# Changing a minibinder against a DUF4920 domain-containing protein

The target is a DUF4920 domain-containing protein from a Myxococcales bacterium.

Target sequence: MKTLLASLTLCLATQAAADSVAGSKSYGKPFEVKNPISLAELNKNLEQYLGQTLQLSGKVGAVCSKKGCWIGLTDEGKGLRQVRIKFAGYSYFVPGHTQVGLPVTVHGKVVEKELSDAEKKHLKSDGAKLGADGHPTDTEIRLVAEGVIIGS

Starting binder sequence: SMLANLIRKQIAAFQRAINALQRIERERRGGQGPPEDRRRREREATLVAELIALELMLLLEMMPESEEKRELRRDFMRDMREFMEVMRLLAQ

In silico complex, binder last:
């Protein structure tokens, strides 16, 4: 009994560590999750949030296959405009093989960016889905990330 | 049994740590991402895989001989071979 209980405790700890190295990981600046808004809330009140630094929650969507890239943030719900998460500069990035559908929370500044034709072509080559559900193709909602937590 | 179920969960955790190492190895071959970040993740995943392998060896020794034990040992040994191979590639 005591040996099996001790083994269970150690195994639960290494299971948590395995989850951490495999998918539940913080990128960029560490932060404490505090009342993140949903993608639906962001969509509903976008103009209110533009230019603000906030926390946004959702699911991992498309992920850039190349370094220095982006994560698409999506969520459940019809017609939601997705957000592209990019780190400022080249200091951090999320691995290109990060699993779609994992929970994600991001801390950063919300902006709306105009996309040149060259930028659209580059994004599509990296796996971005532009214009889904009738949303604009000439602009995107971007979160300029300070920190990202994936898998929690 | 309770022990067999724990071993199955640890094998799954071992597989997740190995998969992380295989992803890191592919990133290194492709020159992807900052090397310092990749080396840190490699050290972390390696330590986790090594600890789980030790745990699995100890847990399997606790099981009485059975067909179930032989199946779990085969699963563990297959994953151990994958772990050794990815570590060999990362040592290059």
């Amino acid at each position: 009994m005591k040996t099996l209980l001790a083994s269970l405790t150690l195994c639960l700890a290494t299971q948590a560590a395995a989850d951490s190295v495999a998918g539940s990981k913080s990128y960029g600046k560490p932060f404490e999750v505090k009342n993140p808004i949903s993608l639906a809330e962001l969509n509903k009140n976008l103009e209110q949030y533009l230019g603000q630094t906030l926390q946004l929650s959702g699911k991992v969507g498309a992920v850039c296959s190349k370094k220095g890239c982006w994560i698409g943030l999506t969520d459940e719900g019809k017609g939601l405009r997705q957000v592209r998460i990019k780190f400022a500069g080249y200091s951090y990035f999320v691995p290109g093989h990060t699993q779609v559908g994992l929970p994600v929370t991001v801390h950063g500044k919300v902006v709306e960016k105009e996309l040149s034709d060259a930028e659209k072509k580059h994004l599509k080559s990296d796996g971005a889905k532009l214009g889904a559900d009738g949303h604009p193709t000439d602009t995107e909602i971007r979160l300029v990330a300070e920190g990202v937590i994936i898998g929690s | 049994s309770m022990l067999a179920n724990l071993i199955r969960k640890q094998i799954a955790a071992f597989q997740r740590a190995i998969n992380a190492l295989q992803r890191i190895e592919r990133e290194r071959r492709g020159g992807q991402g900052p090397p310092e970040d990749r080396r840190r993740r490699e050290r972390e995943a390696t330590l986790v895989a090594e600890l789980i392998a030790l745990e699995l060896m100890l847990l399997l020794e606790m099981m009485p001989e059975s067909e179930e034990k032989r199946e779990l040992r085969r699963d563990f040994m297959r994953d151990m071979r994958e772990f050794m191979e990815v570590m060999r590639l990362l040592a290059q």

All structures and binding effects described here are computed predictions, not measurements.

## 1. Lys9Ala

With Lys9Ala in place, the binder is predicted to bind better. Lys9, in the binder's first helix, only grazes target Gln15. Alanine grazes both Gln15 and the target's loop residue Pro30, and the pose shifts. Removing a long, charged side chain may let the helix settle more comfortably. This variant becomes the working design.

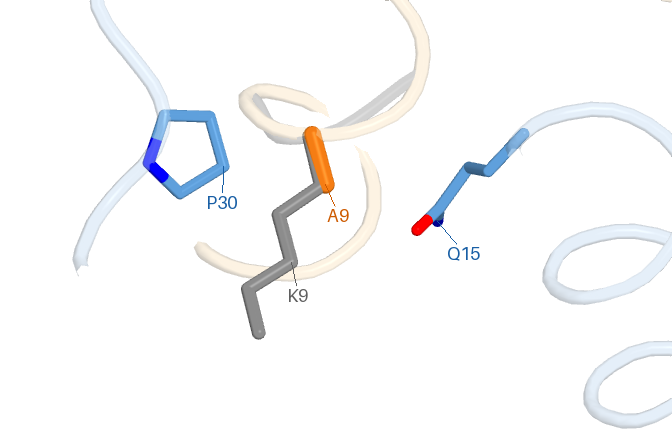
Lys9Ala near target Gln15 and Pro30, with the old binder laid onto the new pose, the old side chain gray, the new one orange and target residues blue. Dashes in these pictures mark polar contacts in a single prediction; only those that persist from model to model count as bonds in the text.

## 2. Ile52Leu

The predicted effect of Ile52Leu on binding is negative. Ile52, in the binder's second helix, rests against target Thr14; with leucine, no reliable pose emerges. The two side chains are equally large and both hydrophobic, so the fit probably depends on where they branch. Ile52 stays.

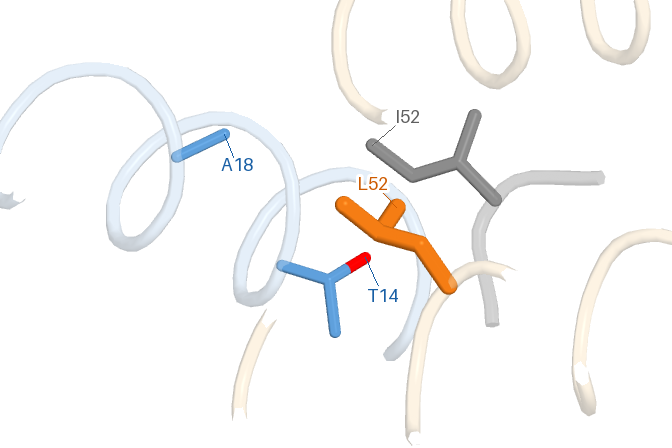
Ile52Leu beside target Thr14 and Ala18.

## 3. Arg16Glu

Arg16Glu is predicted to weaken binding greatly. Arg16, in the binder's first helix, forms a salt bridge with target Asp19, and the variant has no dependable pose. Reversing the charge likely turns attraction into repulsion. The working design keeps arginine.

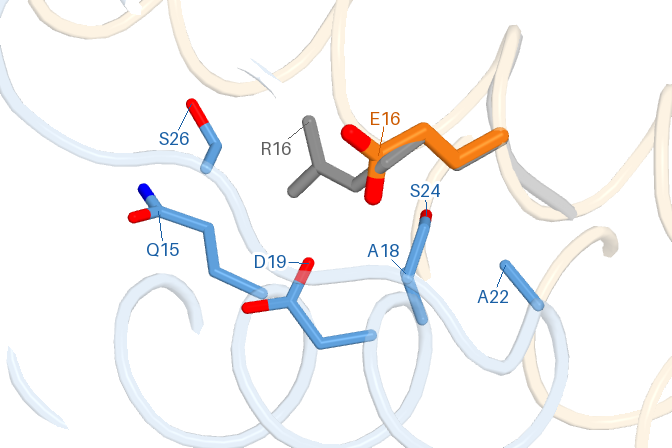
Arg16Glu laid onto the earlier pose, near target Asp19, Ala22 and Ser24.

## 4. Glu55Gln

With Glu55Gln, the binder is expected to bind about as well as before. Glu55, in the second helix, lies against target Cys11 and Thr14 and hydrogen-bonds to Thr14. Glutamine preserves these contacts and adds a hydrogen bond to the backbone of target Leu10. Shape and hydrogen bonding therefore seem to matter more than negative charge. With no clear gain, Glu55 stays.

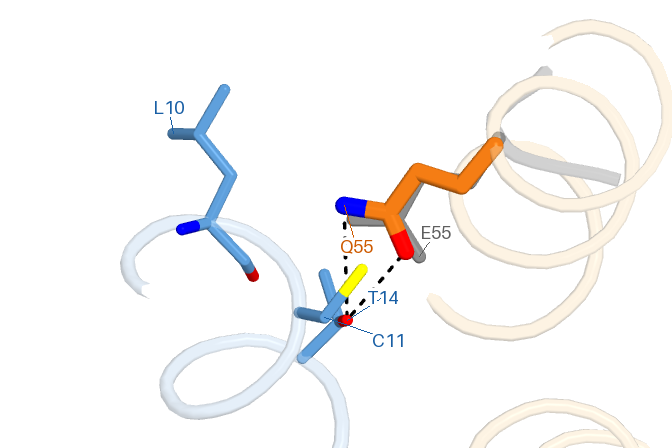
Glu55Gln beside target Leu10, Cys11 and Thr14.

## 5. Leu51Thr

The computed effect of Leu51Thr on binding is strongly negative. Leu51 is another second-helix residue that leans on target Thr14, and with threonine the binder finds no convincing placement. A shorter, more polar side chain probably cannot cover the same surface, and threonine also suits helices less well. Leu51 is retained.

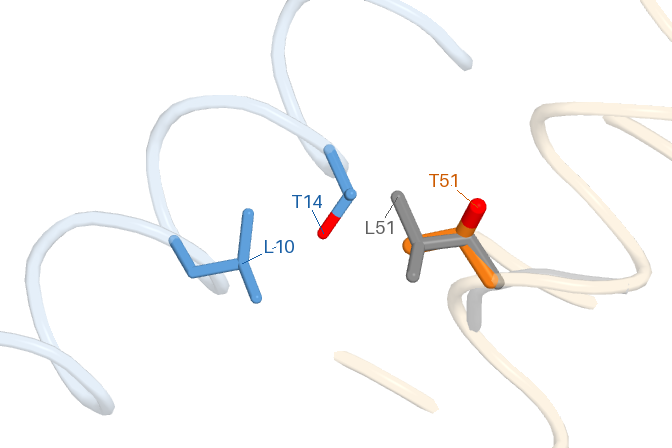
Leu51Thr laid onto the earlier pose, near target Leu10 and Thr14.

## 6. Arg78Asn

Arg78Asn leaves predicted binding essentially unchanged. Arg78, in the binder's third helix, only brushes target Glu32, and asparagine makes no lasting contact with the target. Although arginine and glutamate carry opposite charges, such a glancing encounter apparently contributes little. The change is not carried forward.

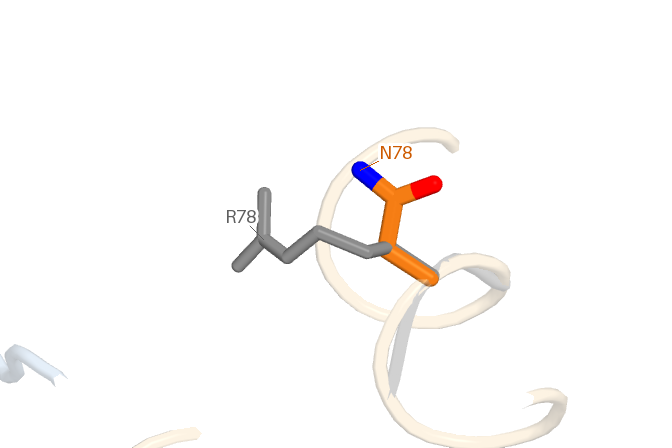
Arg78Asn with the old binder laid onto the new pose and no target residue close enough to draw.

## 7. Glu55Arg

With Glu55Arg in place, the binder is predicted to bind far worse. In place of glutamate's snug contact with target Cys11 and Thr14, there is no trustworthy pose. Since neutral glutamine is tolerated, losing the negative charge is an unlikely explanation; arginine's extra length or positive charge is more plausible. Glu55 remains.

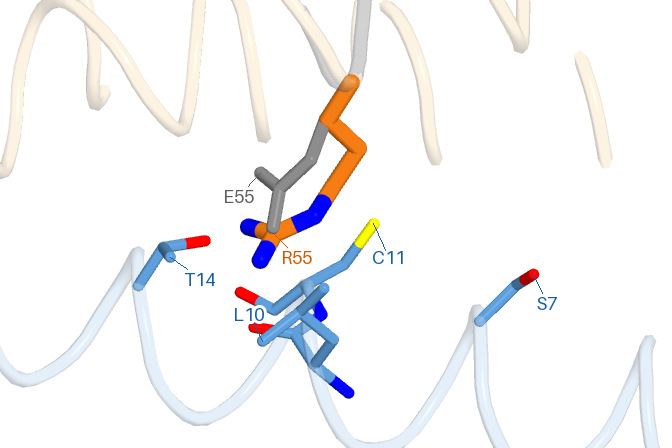
Glu55Arg laid onto the earlier pose, near target Ser7, Leu10, Cys11 and Thr14.

## 8. Gln15His

The modelled effect of Gln15His on binding is roughly neutral. The binder's Gln15, in its first helix, skims target Glu32, whereas histidine lays its ring against that residue. The fuller contact brings no evident benefit, so the working design keeps glutamine.

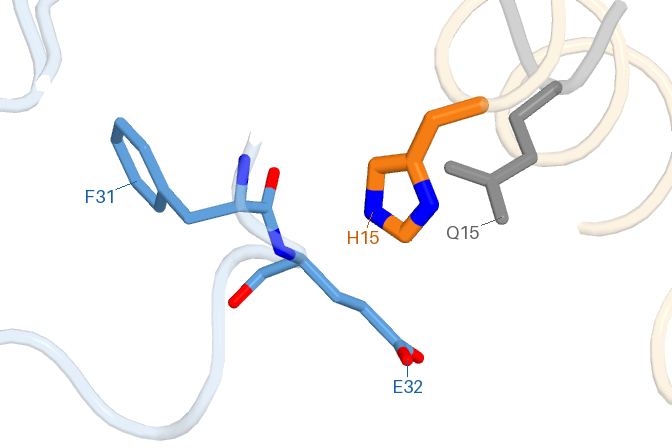
The binder's Gln15His change beside target Phe31 and Glu32.

## 9. Leu6Trp

Leu6Trp sharply weakens predicted binding. Leu6, early in the binder's first helix, nestles against target Leu8 and Cys11, a hydrophobic patch on the target's helix. Tryptophan gives no reliable pose. It is also hydrophobic, but its large, rigid ring system probably does not fit. Leu6 stays.

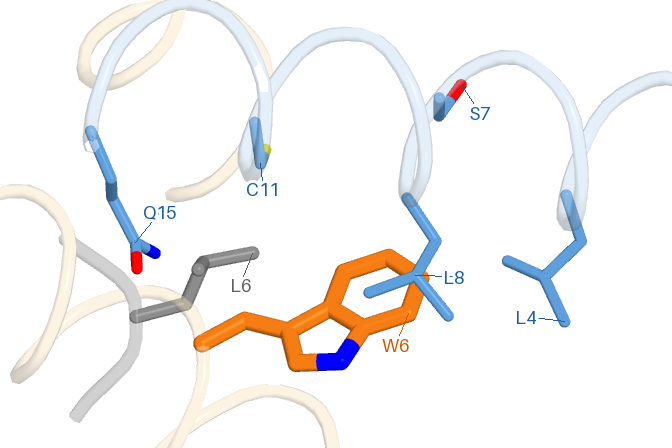
Leu6Trp among target Leu4, Ser7, Leu8 and Cys11.

## 10. Leu59Lys

With Leu59Lys, the binder is expected to bind much worse. Leu59, in the second helix, makes only slight contact with target Cys11, yet the lysine variant cannot be placed with confidence. So light a contact hardly explains the loss. Lysine may bring charge into a nonpolar environment or disturb the binder's own packing. The change is dropped.

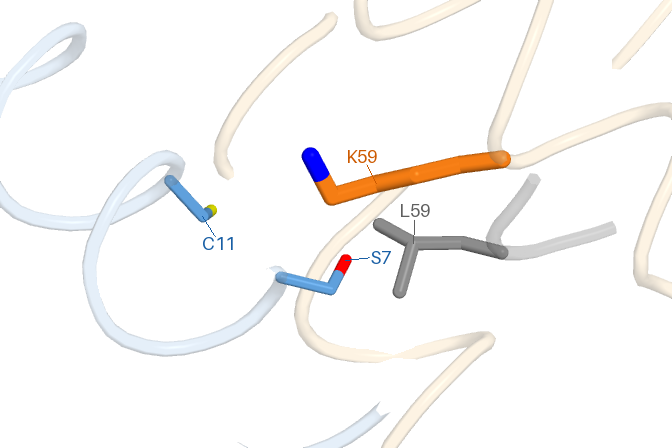
Leu59Lys near target Ser7 and Cys11.

## 11. Asp79His

The predicted effect of Asp79His on binding is strongly positive. Asp79, in the third helix, has no persistent target contact, while histidine both rests against target Glu32 and hydrogen-bonds to it. Elsewhere, binder Ala9, Ala12 and Arg16 gain packing against target Pro30, Phe31 and Asp19, respectively.

Replacing an acid with a hydrogen-bond donor suits a neighboring glutamate and may help seat the binder against this loop. The variant becomes the working design, carrying Lys9Ala and Asp79His.

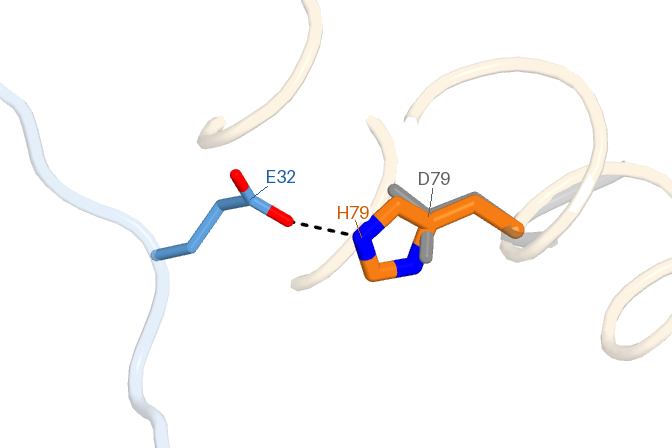
Asp79His beside target Glu32.

## 12. Leu6Glu

Leu6Glu is predicted to weaken binding severely. Leucine's packing with target Leu8 and Cys11 gives way to an uncertain pose, probably because a carboxylate is costly to bury on that patch. Taken with the tryptophan variant, this suggests a need for both nonpolar character and moderate size. Leu6 is kept.

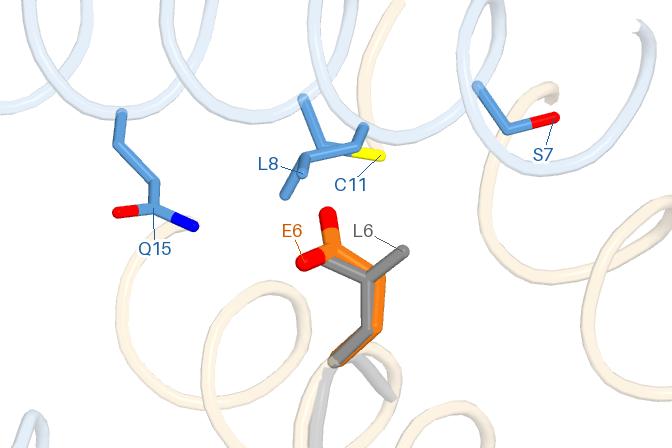
Leu6Glu laid onto the earlier pose, near target Ser7, Leu8 and Cys11.

## 13. Glu44Ile

With Glu44Ile in place, the binder is predicted to bind far worse. Glutamate and isoleucine at this second-helix position both just graze target Val21. The variant even gains packing between binder Gln10 and target Gln15, and between binder Ala20 and target Val21. These contacts do not account for the decline. Glu44 stays.

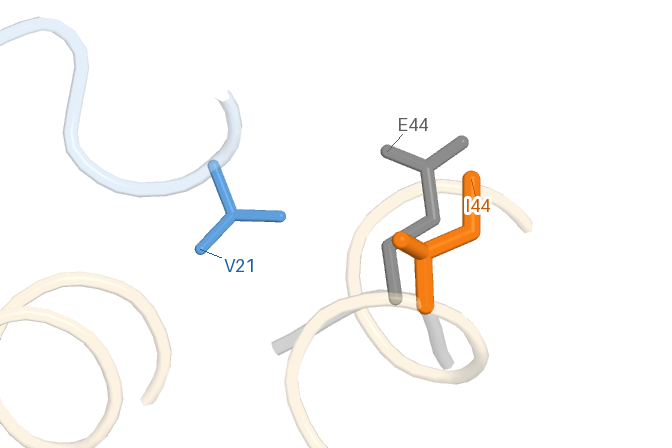
Glu44Ile near target Val21.

## 14. Ala13Thr

The computed effect of Ala13Thr on binding is positive. Both residues sit against target Gln15 from the binder's first helix, and the somewhat larger threonine may fill the space better. Farther away, binder Met2 and Met62 gain contact with target Leu4 and Thr3, respectively, and binder Asp75 no longer lies close to the similarly charged target Glu32. The benefit may thus be partly indirect. Ala13Thr joins Lys9Ala and Asp79His in the working design.

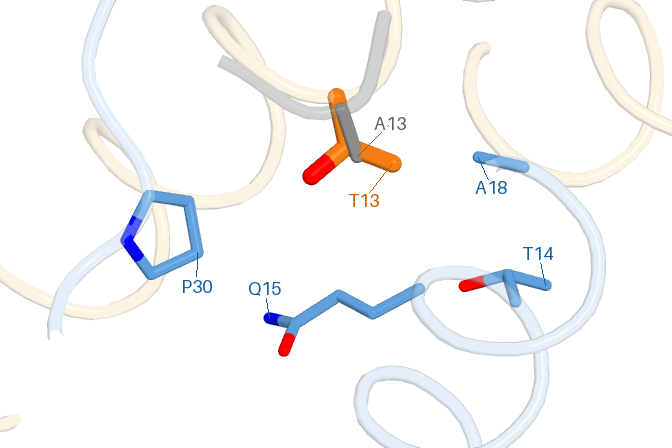
Ala13Thr among target Thr14, Gln15, Ala18 and Pro30.

## 15. Val48Ala

Val48Ala greatly weakens predicted binding. Val48, in the second helix, covers a nonpolar patch formed by target Ala17, Ala18 and Val21. With alanine there is no dependable pose. The target's alanines offer little bulk, so trimming the binder's side chain probably leaves a gap. Val48 is retained.

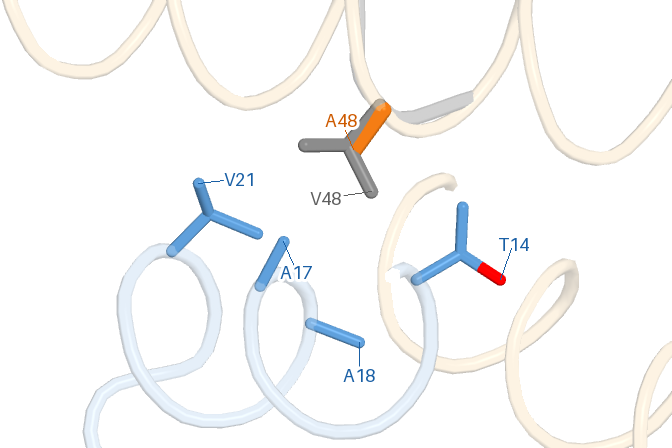
Val48Ala laid onto the earlier pose, near target Ala17, Ala18 and Val21.

## 16. Ala9Ile

With Ala9Ile, the binder is expected to bind worse. Isoleucine keeps alanine's contact with target Pro30, but binder Ala12 loses its packing against Pro30, and binder Val48 loses its packing against target Ala18. The larger side chain may prop the two surfaces apart. Ala9 stays.

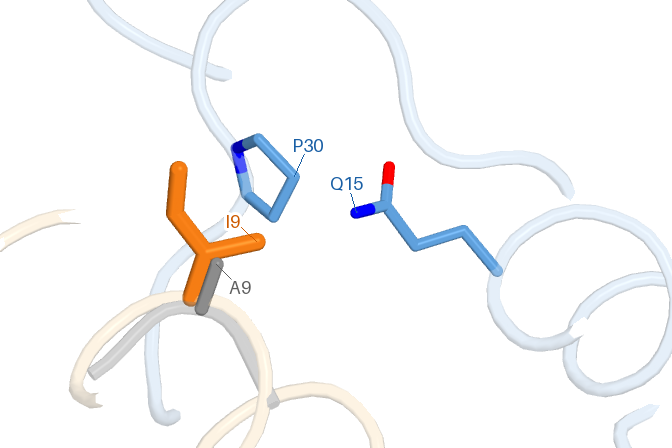
Ala9Ile beside target Gln15 and Pro30.

## 17. Ala9Val

The predicted effect of Ala9Val on binding is negative. Valine meets target Gln15 as well as Pro30, and the binder's own Gln15 gains packing with target Val33. However, binder Ala12 again loses Pro30, and binder Asp75 returns to the vicinity of target Glu32. Lysine, isoleucine and valine all fare worse than alanine, suggesting that position 9 needs to be small. The working design is unchanged.

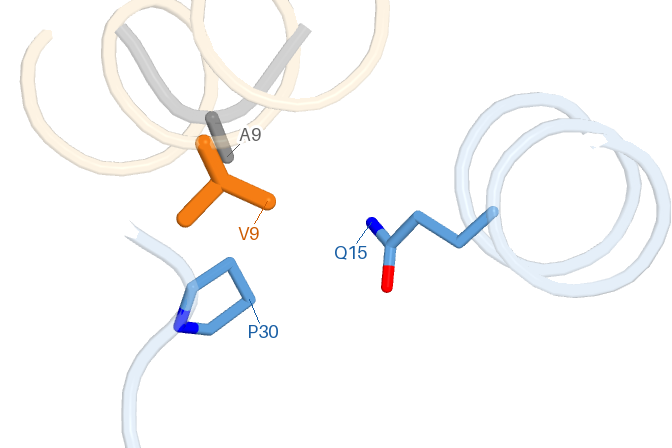
Ala9Val beside target Gln15 and Pro30.

## What the predictions favor

The best design carries Lys9Ala, Ala13Thr and Asp79His. It has a confidently modelled interface and is predicted to bind far better than the starting binder.

Final binder sequence: SMLANLIRAQIATFQRAINALQRIERERRGGQGPPEDRRRREREATLVAELIALELMLLLEMMPESEEKRELRRDFMRHMREFMEVMRLLAQ

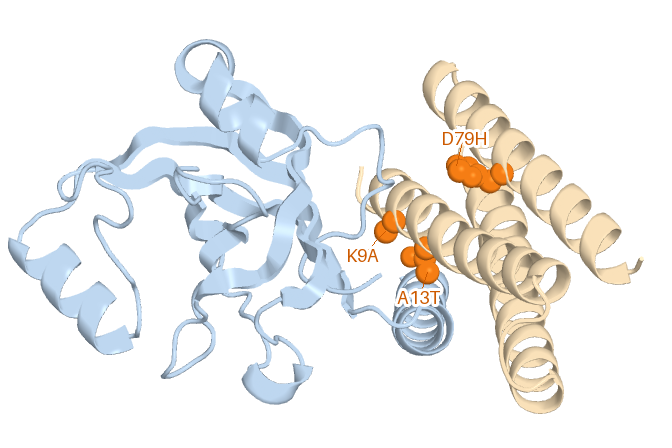
The final complex, with the target pale blue, the binder pale orange and the side chains that differ from the start as orange spheres.

Along the target's helix from Leu8 to Val21, the predictions favor closely fitted nonpolar side chains on the binder: Leu6 against target Leu8 and Cys11, Leu51 and Ile52 near Thr14, and Val48 over Ala17, Ala18 and Val21. Even exchanging isoleucine for leucine carries a predicted cost.

Polar partners complete this face. Binder position 16 favors arginine opposite target Asp19, position 55 accepts glutamate or glutamine to hydrogen-bond with target Thr14, and position 13 prefers threonine to alanine against target Gln15. Binder Gln10 also hydrogen-bonds to target Thr14 and Gln15, though no variant tests it.

At the target's loop, the predictions favor a small alanine at binder position 9 beside Pro30 and a histidine at position 79 to hydrogen-bond with Glu32. The changes tried at binder positions 15 and 78 make little difference.

On the binder, they argue against added bulk at positions 6 and 9, smaller side chains at 48 and 51, acids at 6, 16 and 79, and long, positively charged residues at 55 and 59. They also favor keeping Glu44 and Leu59, whose light contacts with the target give little warning of how costly a replacement can be.